Antibody variants against spermidine synthase

The target is spermidine synthase from Flavobacteriaceae.

Target sequence: MGFILIMSTIYKHTEAHIYSHKFWTDCTEPQELRETFERFLTEVDFTIVLFNEHHFTEQGYTCFWLLGESHLAIHTFPESSKSYVELSSCNKAKRDLFVLKVNAQKNISIA

Starting antibody Fv, numbered sequentially along each chain: VH: QVQLVQSGAEVKKPGASVKVSCKAFGYDFLSYNIHWVRQAPGQGLEWVGWIMPEVDKTRYAQKFQGRVTMTRDTSISTAYMELSRLRSDDTAVYYCAREVFFFRRNDYSWGQGTMVTVSS VL: DIQMTQSPSSVSASVGDRVTIACQASQYIRNYFNWYQQRPGKAPQLLIYKGTTLQSGVPSRFSGSGSGTDFTLTINSLQPEDFATYYCQQYMSAKWTFGGGTKLEIK

Predicted complex (target, then binder):
Amino acid sequence: MGFILIMSTIYKHTEAHIYSHKFWTDCTEPQELRETFERFLTEVDFTIVLFNEHHFTEQGYTCFWLLGESHLAIHTFPESSKSYVELSSCNKAKRDLFVLKVNAQKNISIA
Amino acid sequence: QVQLVQSGAEVKKPGASVKVSCKAFGYDFLSYNIHWVRQAPGQGLEWVGWIMPEVDKTRYAQKFQGRVTMTRDTSISTAYMELSRLRSDDTAVYYCAREVFFFRRNDYSWGQGTMVTVSS
Amino acid sequence: DIQMTQSPSSVSASVGDRVTIACQASQYIRNYFNWYQQRPGKAPQLLIYKGTTLQSGVPSRFSGSGSGTDFTLTINSLQPEDFATYYCQQYMSAKWTFGGGTKLEIK
Repeated sequence: MGFILIMSTIYKHTEAHIYSHKFWTDCTEPQELRETFERFLTEVDFTIVLFNEHHFTEQGYTCFWLLGESHLAIHTFPESSKSYVELSSCNKAKRDLFVLKVNAQKNISIA
Repeated sequence: QVQLVQSGAEVKKPGASVKVSCKAFGYDFLSYNIHWVRQAPGQGLEWVGWIMPEVDKTRYAQKFQGRVTMTRDTSISTAYMELSRLRSDDTAVYYCAREVFFFRRNDYSWGQGTMVTVSS
Repeated sequence: DIQMTQSPSSVSASVGDRVTIACQASQYIRNYFNWYQQRPGKAPQLLIYKGTTLQSGVPSRFSGSGSGTDFTLTINSLQPEDFATYYCQQYMSAKWTFGGGTKLEIK
């Protein structure tokens, strides 16, 4: 019975499961995007730690919310009349509620 | 035409419960939260809570925790608010109101109100 | 919780007057702010949303101004139908809070 066998039976990996949801929306207005998705985050009990944003001089807008164990990011593409939204979270339950909230909103997600 | 139609006035005794209904018309019931707001006679507006109709998720004002239950029946597009252990200071008009996201949909709608009178 | 402090609690005014109602939020709420008009026996009716935008069908004598924490409703040239109670509301939080109301009475 070697030292290696004892270490393998004691050693457990900490696993991080990242649950994501990504989609396109046809809104490119920064204020509408912020208002809508910040409300979704608070409704499903994400804690917002930090919000940050940037308006690019040529075109486009990027923002993100730093959440407790998660983030939400939005990138606008005005030249294509759409924006990309991404949630990544270690909390499956909150991610699943966010997905349900988005899917219930008619026309928020586009093909 | 977004419309919220509430159940009729109720008279209750202290200690009883009341369940107010709010039927939604003219929009996808699952797409918007429903808030409940009350107004005692001669007083201002007081938020009671909300329900997310697409799931069984609710949030209540602290003063109503343990006495209020908000539910819905998606098959008939109807939200409910039940308040238990009624007391005289629960006498109020109870409104349902649809939440509005300014993301290309800007219709605001309140129900007509339901008067709940609690008296011995 | 975000507290909304509305002033004055009542105003006496005449038809044709200009009236100003103020509302202050206890913390920054950007423009996530509404004004409502409530006539006796009726549900509140939305007048102004996003702090400054008139709701469809609302007369142009109503205007909203402000952002952040300080908001103002102005009614120019009061009409008889404007005698009602006015409420401010924040919706930056999903937990709505309202001002205490301003009752506008005919002088």

All structures and effects on binding described here are computed, not measured.

The first candidate carries light-chain M92W, and its predicted association with the target is disfavored relative to the starting design, our initial reference. In CDR-L3, M92 only grazes the target's helical residues E38 and R39. The bulky indole may not fit there, although the mutant complex cannot be modelled reliably.

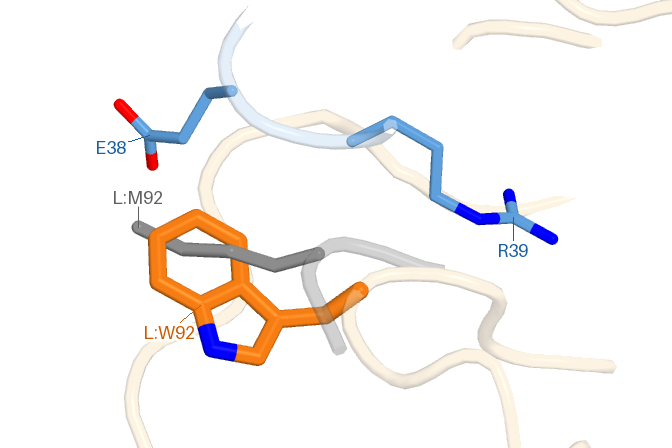
Light-chain M92W beside target E38 and R39, with the old side chain gray, the new one orange and target residues blue. Here and below, any dashes link polar atoms that lie close in one sampled model; the discussion ignores those that don't recur across predictions.

For heavy-chain F103L, the predicted result is a loss of binding relative to the reference. This CDR-H3 phenylalanine rests against target C27, E32, T36 and I108, and its backbone hydrogen-bonds to E32. The mutant's placement is uncertain, but leucine probably covers less of this patch than the ring does.

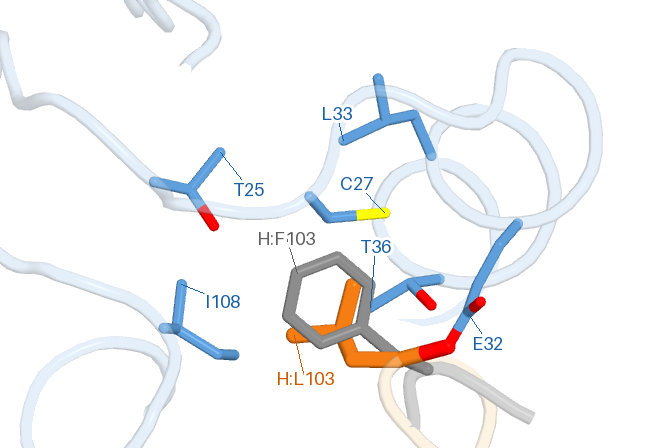
Heavy-chain F103L among target C27, E32, T36 and I108.

Carrying heavy-chain N33E, the antibody is predicted to bind less well than the reference. N33, in CDR-H1, hydrogen-bonds to both E43 and K101 of the target. No dependable mutant structure emerges, but a carboxylate would lose the amide's hydrogen-bond donor and could repel E43.

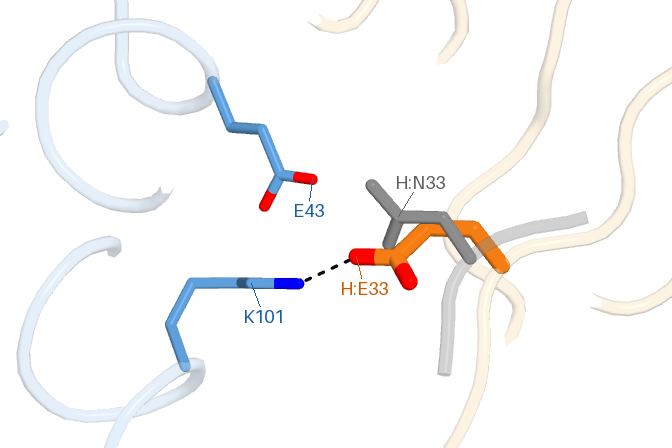
Heavy-chain N33E with target E43 and K101.

With heavy-chain F101V, predicted association is on par with the reference. The CDR-H3 ring lies against target F40, K101 and Q105, whereas valine makes no lasting contact. The salt bridge from heavy-chain D28 to target K106 also disappears, so neither it nor the ring appears essential.

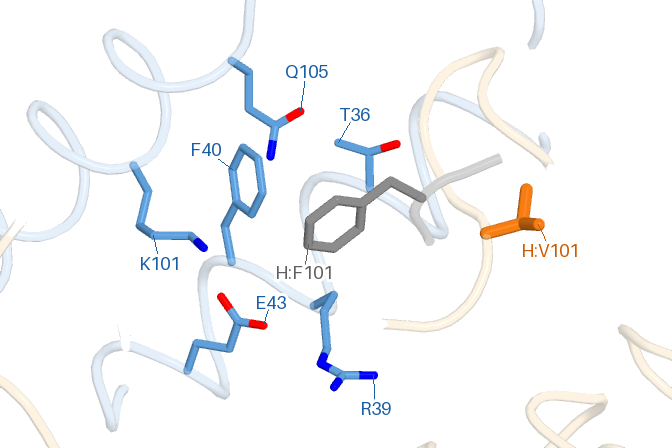
Heavy-chain F101V near target F40, K101 and Q105.

Binding computed for heavy-chain R59L shows a loss against the reference. From CDR-H2, R59 forms a salt bridge with target D45 and hydrogen-bonds to the backbone of T42 and E43. A leucine side chain can do neither, a likely explanation even without a trustworthy model of the mutant.

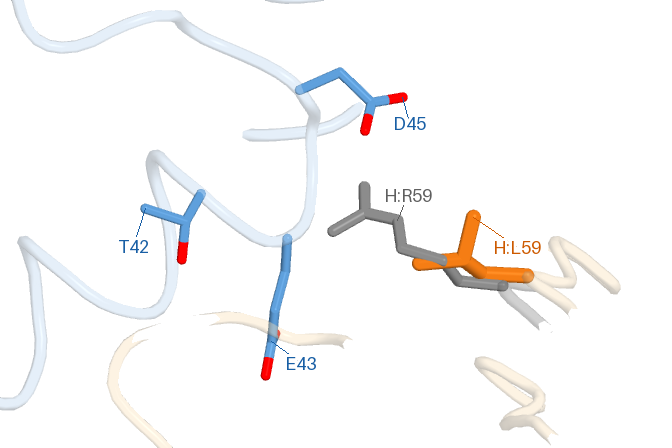
Heavy-chain R59L with target T42, E43 and D45.

With heavy-chain E99K, the antibody is impaired in predicted binding. E99, in CDR-H3, pairs with target R39 but also lies near the like-charged E43. Lysine's contacts remain unresolved, yet the result suggests that turning attraction to R39 into repulsion outweighs any relief near E43.

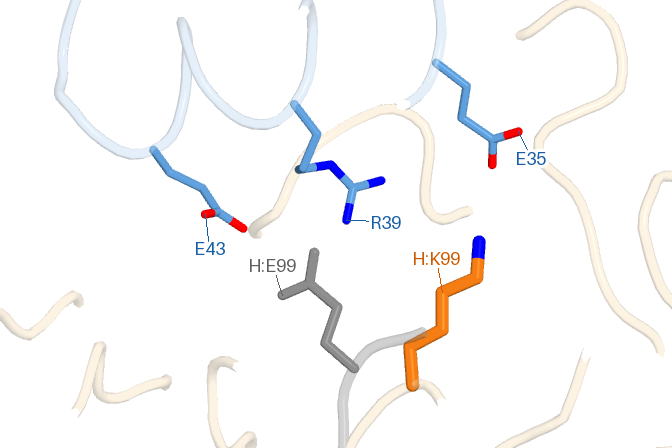
Heavy-chain E99K, laid onto the reference pose, with target E35, R39 and E43.

For heavy-chain F103D, predicted association is strongly disfavored relative to the reference. The ring that met target C27, E32, T36 and I108 is gone, and no clear binding geometry remains. Aspartate plausibly costs more than leucine because it also brings negative charge to a partly nonpolar patch beside E32.

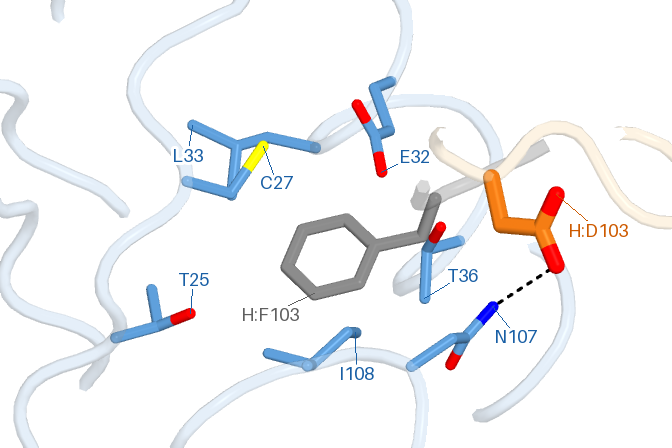
Heavy-chain F103D among target C27, E32, T36 and I108.

For heavy-chain Y32F, the binding prediction is parity with the reference. Either ring at this CDR-H1 position only brushes target Q105, so the hydroxyl seems dispensable. Elsewhere, heavy-chain F103 gains contact with target L33 and F37, while heavy-chain F101 leaves Q105.

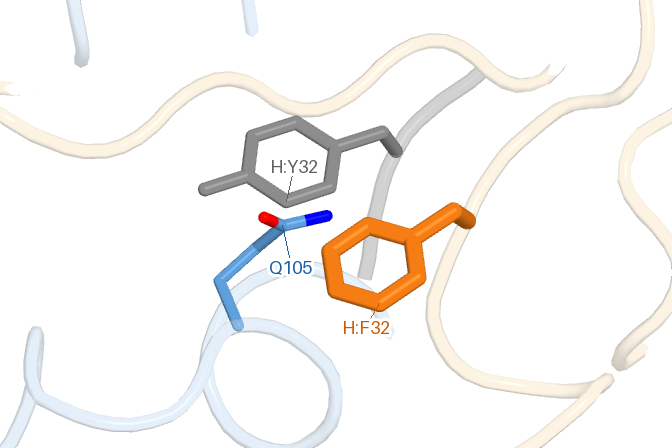
Heavy-chain Y32F beside target Q105.

Carrying heavy-chain M52H, the antibody is predicted to be severely impaired in binding. M52, in CDR-H2, nestles against target E43 and K101. A flexible, nonpolar side chain may follow their aliphatic stems in a way that a rigid, polar imidazole cannot, though the mutant cannot be placed with confidence.

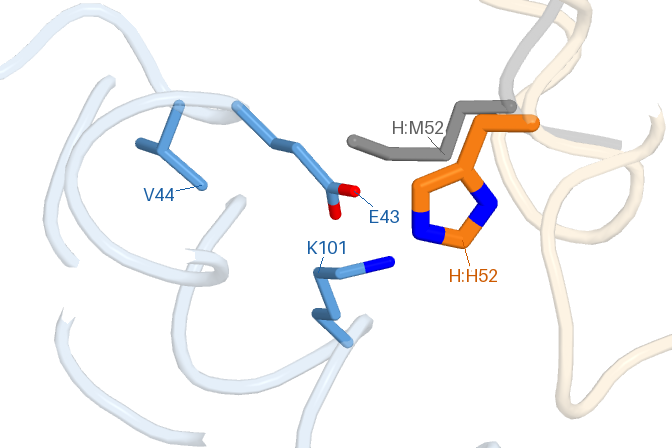
Heavy-chain M52H with target E43, V44 and K101.

The modelled association of the light-chain A94D candidate matches that of the reference. In CDR-L3, alanine scarcely reaches target R39 and E43, while aspartate lies against both. Among other shifts, heavy-chain D28 loses its salt bridge to target K106, so gains and losses may cancel.

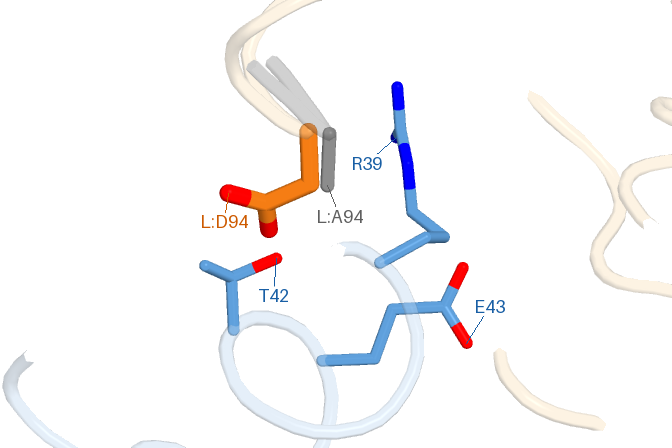
Light-chain A94D with target R39, T42 and E43.

Predicted binding for heavy-chain F101H comes out level with the reference. Like valine, histidine gives up the contacts with target F40, K101 and Q105 and finds no steady replacement. Neighboring heavy-chain F102 now meets target T36 and R39, which may compensate.

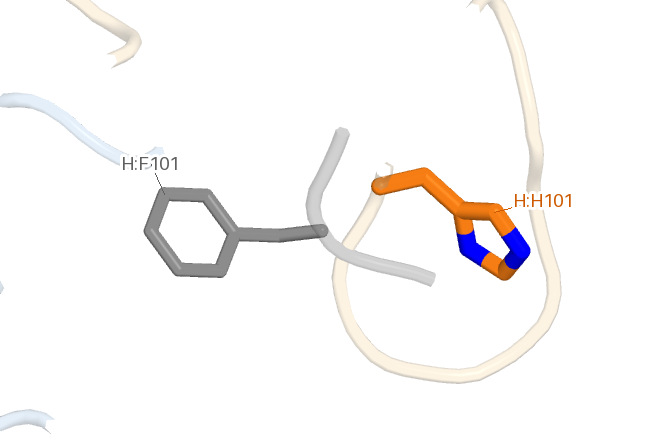
Heavy-chain F101H, with the reference laid onto the new pose and no target residue close enough to draw.

Carrying heavy-chain V55A, the antibody is greatly improved in predicted binding, and this candidate becomes the reference. The CDR-H2 valine presses on L97 and L100 of a target helix, which alanine only skims. Meanwhile heavy-chain F102 gains target T36 and I108, and the backbone of heavy-chain R104 hydrogen-bonds to target E32. Lost in exchange are heavy-chain F101's contact with target Q105 and light-chain Y91's backbone hydrogen bond to target R39. Less bulk against the helix may let the other loops seat better.

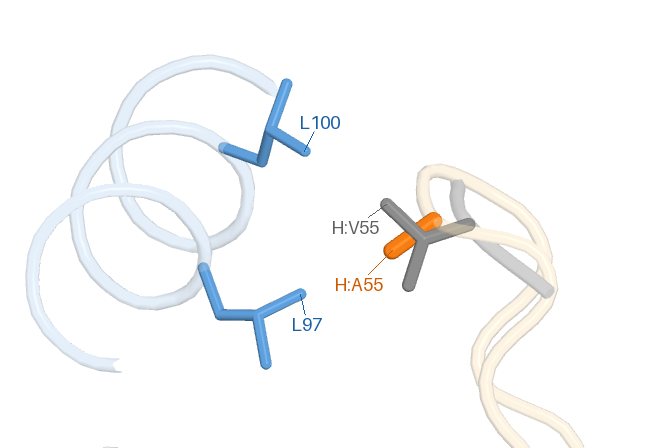
Heavy-chain V55A facing target L97 and L100.

With heavy-chain R59K added, predicted association is on par with the new reference. Lysine keeps the salt bridge to target D45 but drops the hydrogen bond to the T42 backbone. Read alongside R59L, this suggests that positive charge is the main requirement here.

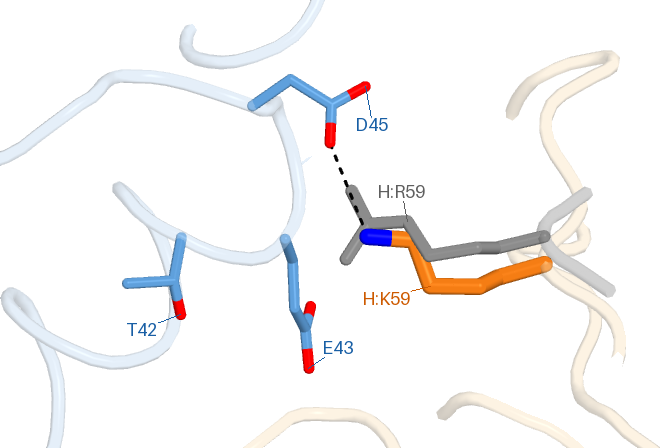
Heavy-chain R59K with target T42, E43 and D45.

For heavy-chain E54V, the predicted result is a gain in binding, and the mutation joins V55A in the reference. In CDR-H2, valine retains glutamate's contacts with target L100 and A104 while giving up a salt bridge to K101. Those nonpolar residues may favor a partner that is easier to strip of water. Heavy-chain F101 and F102 also shift their contacts, so the cause need not be wholly local.

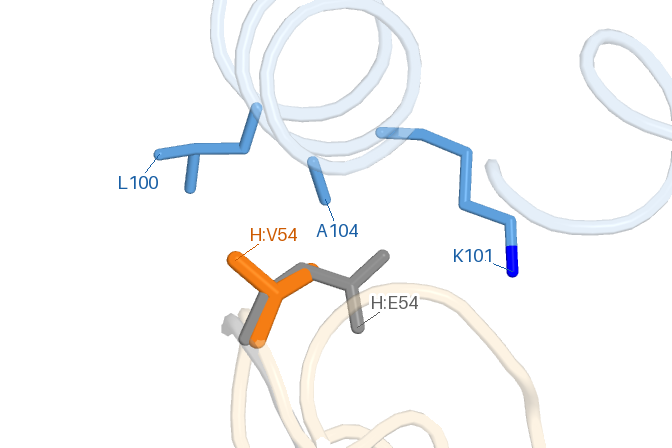
Heavy-chain E54V against target L100, K101 and A104.

Carrying heavy-chain M52H on this background, the antibody is predicted to bind far less well than the reference. Methionine still lies against target E43 and K101, and histidine again yields no reliable complex. The preference evidently survives the changes at heavy-chain positions 54 and 55.

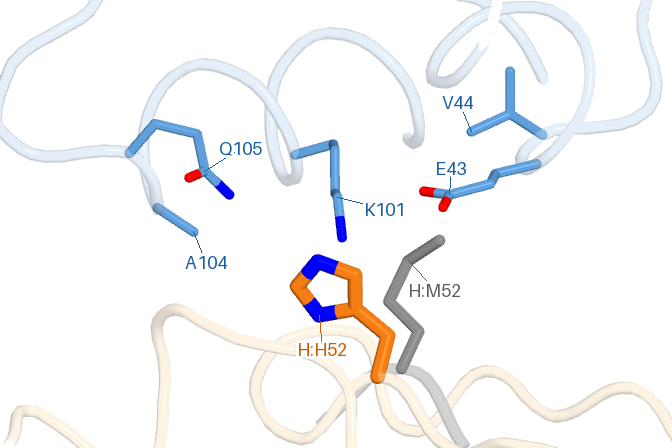
Heavy-chain M52H, laid onto the reference pose, near target E43, V44 and K101.

With light-chain S93N, predicted association is favored over the reference, and the mutation is kept. This CDR-L3 position trades a glancing contact with target R39 for one with T42, which hardly explains the gain. The effect may be indirect: heavy-chain F101 settles against target E35 and R39, and heavy-chain E99 is no longer close to the negative charge of target E43.

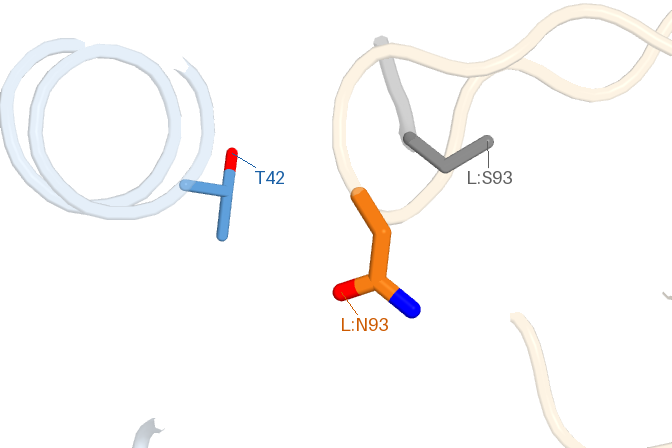
Light-chain S93N beside target T42.

Binding computed for heavy-chain R104Y shows parity with the reference, so arginine stays. In CDR-H3, tyrosine preserves the contacts with target E29 and E32, including the hydrogen bond from its own backbone to E32. It loses the E29 salt bridge but reaches target C27, apparently an even trade.

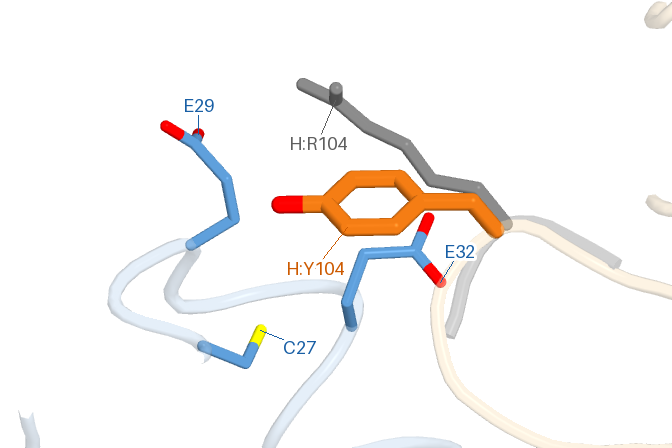
Heavy-chain R104Y with target C27, E29 and E32.

Carrying heavy-chain L30R, the antibody is essentially unchanged in predicted binding, and the reference stands. Both side chains make only marginal contact with target A104, as befits a CDR-H1 position at the rim of the interface.

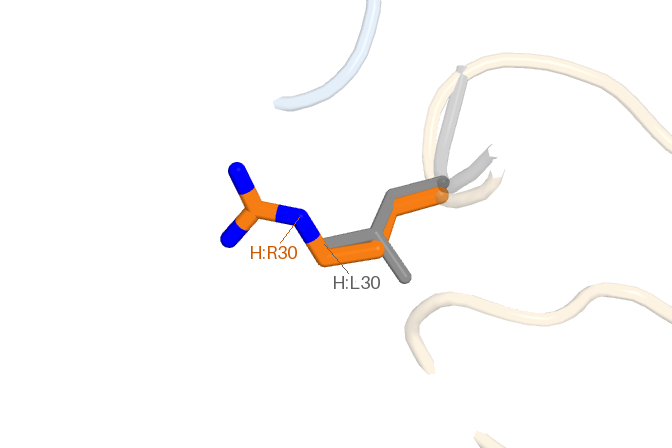
Heavy-chain L30R, with no target residue near enough to draw.

The best design overall combines heavy-chain E54V+V55A with light-chain S93N. It is predicted to bind far better than the start, and its interface is modelled with confidence.

Final sequence: VH: QVQLVQSGAEVKKPGASVKVSCKAFGYDFLSYNIHWVRQAPGQGLEWVGWIMPVADKTRYAQKFQGRVTMTRDTSISTAYMELSRLRSDDTAVYYCAREVFFFRRNDYSWGQGTMVTVSS VL: DIQMTQSPSSVSASVGDRVTIACQASQYIRNYFNWYQQRPGKAPQLLIYKGTTLQSGVPSRFSGSGSGTDFTLTINSLQPEDFATYYCQQYMNAKWTFGGGTKLEIK

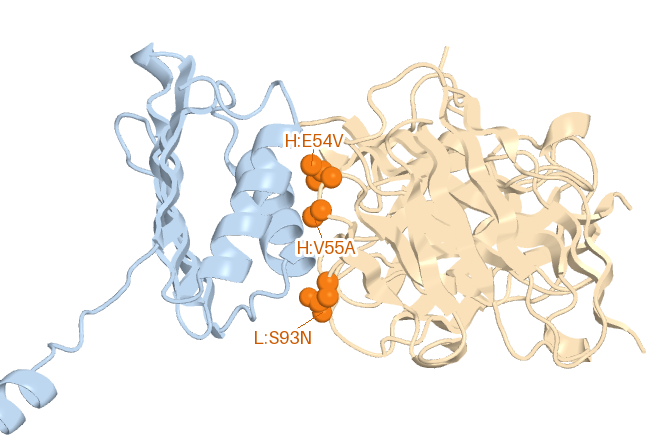
The final complex, with the target pale blue, the antibody pale orange and side chains that differ from the start as orange spheres.

Against this target, the predictions favor an interface carried mainly by heavy-chain residues. An aromatic F103 covers the patch around target C27, T36 and I108, while a flexible M52 and a neutral, hydrogen-bonding N33 engage target E43 and K101. Charges should be complementary, with heavy-chain E99 facing target R39 and arginine or lysine at heavy-chain 59 facing target D45. Along the target helix bearing L97, L100 and A104, compact nonpolar residues are preferred: valine at heavy-chain 54 and alanine at 55. Asparagine is favored over serine at light-chain 93, for less evident reasons.

Heavy-chain positions 30, 32, 101 and 104 and light-chain 94 tolerate the mutations tried. The predictions argue against leucine and especially aspartate at heavy-chain 103, histidine at 52, glutamate at 33, charge reversal at 99 and loss of charge at 59, as well as a bulky tryptophan at light-chain 92.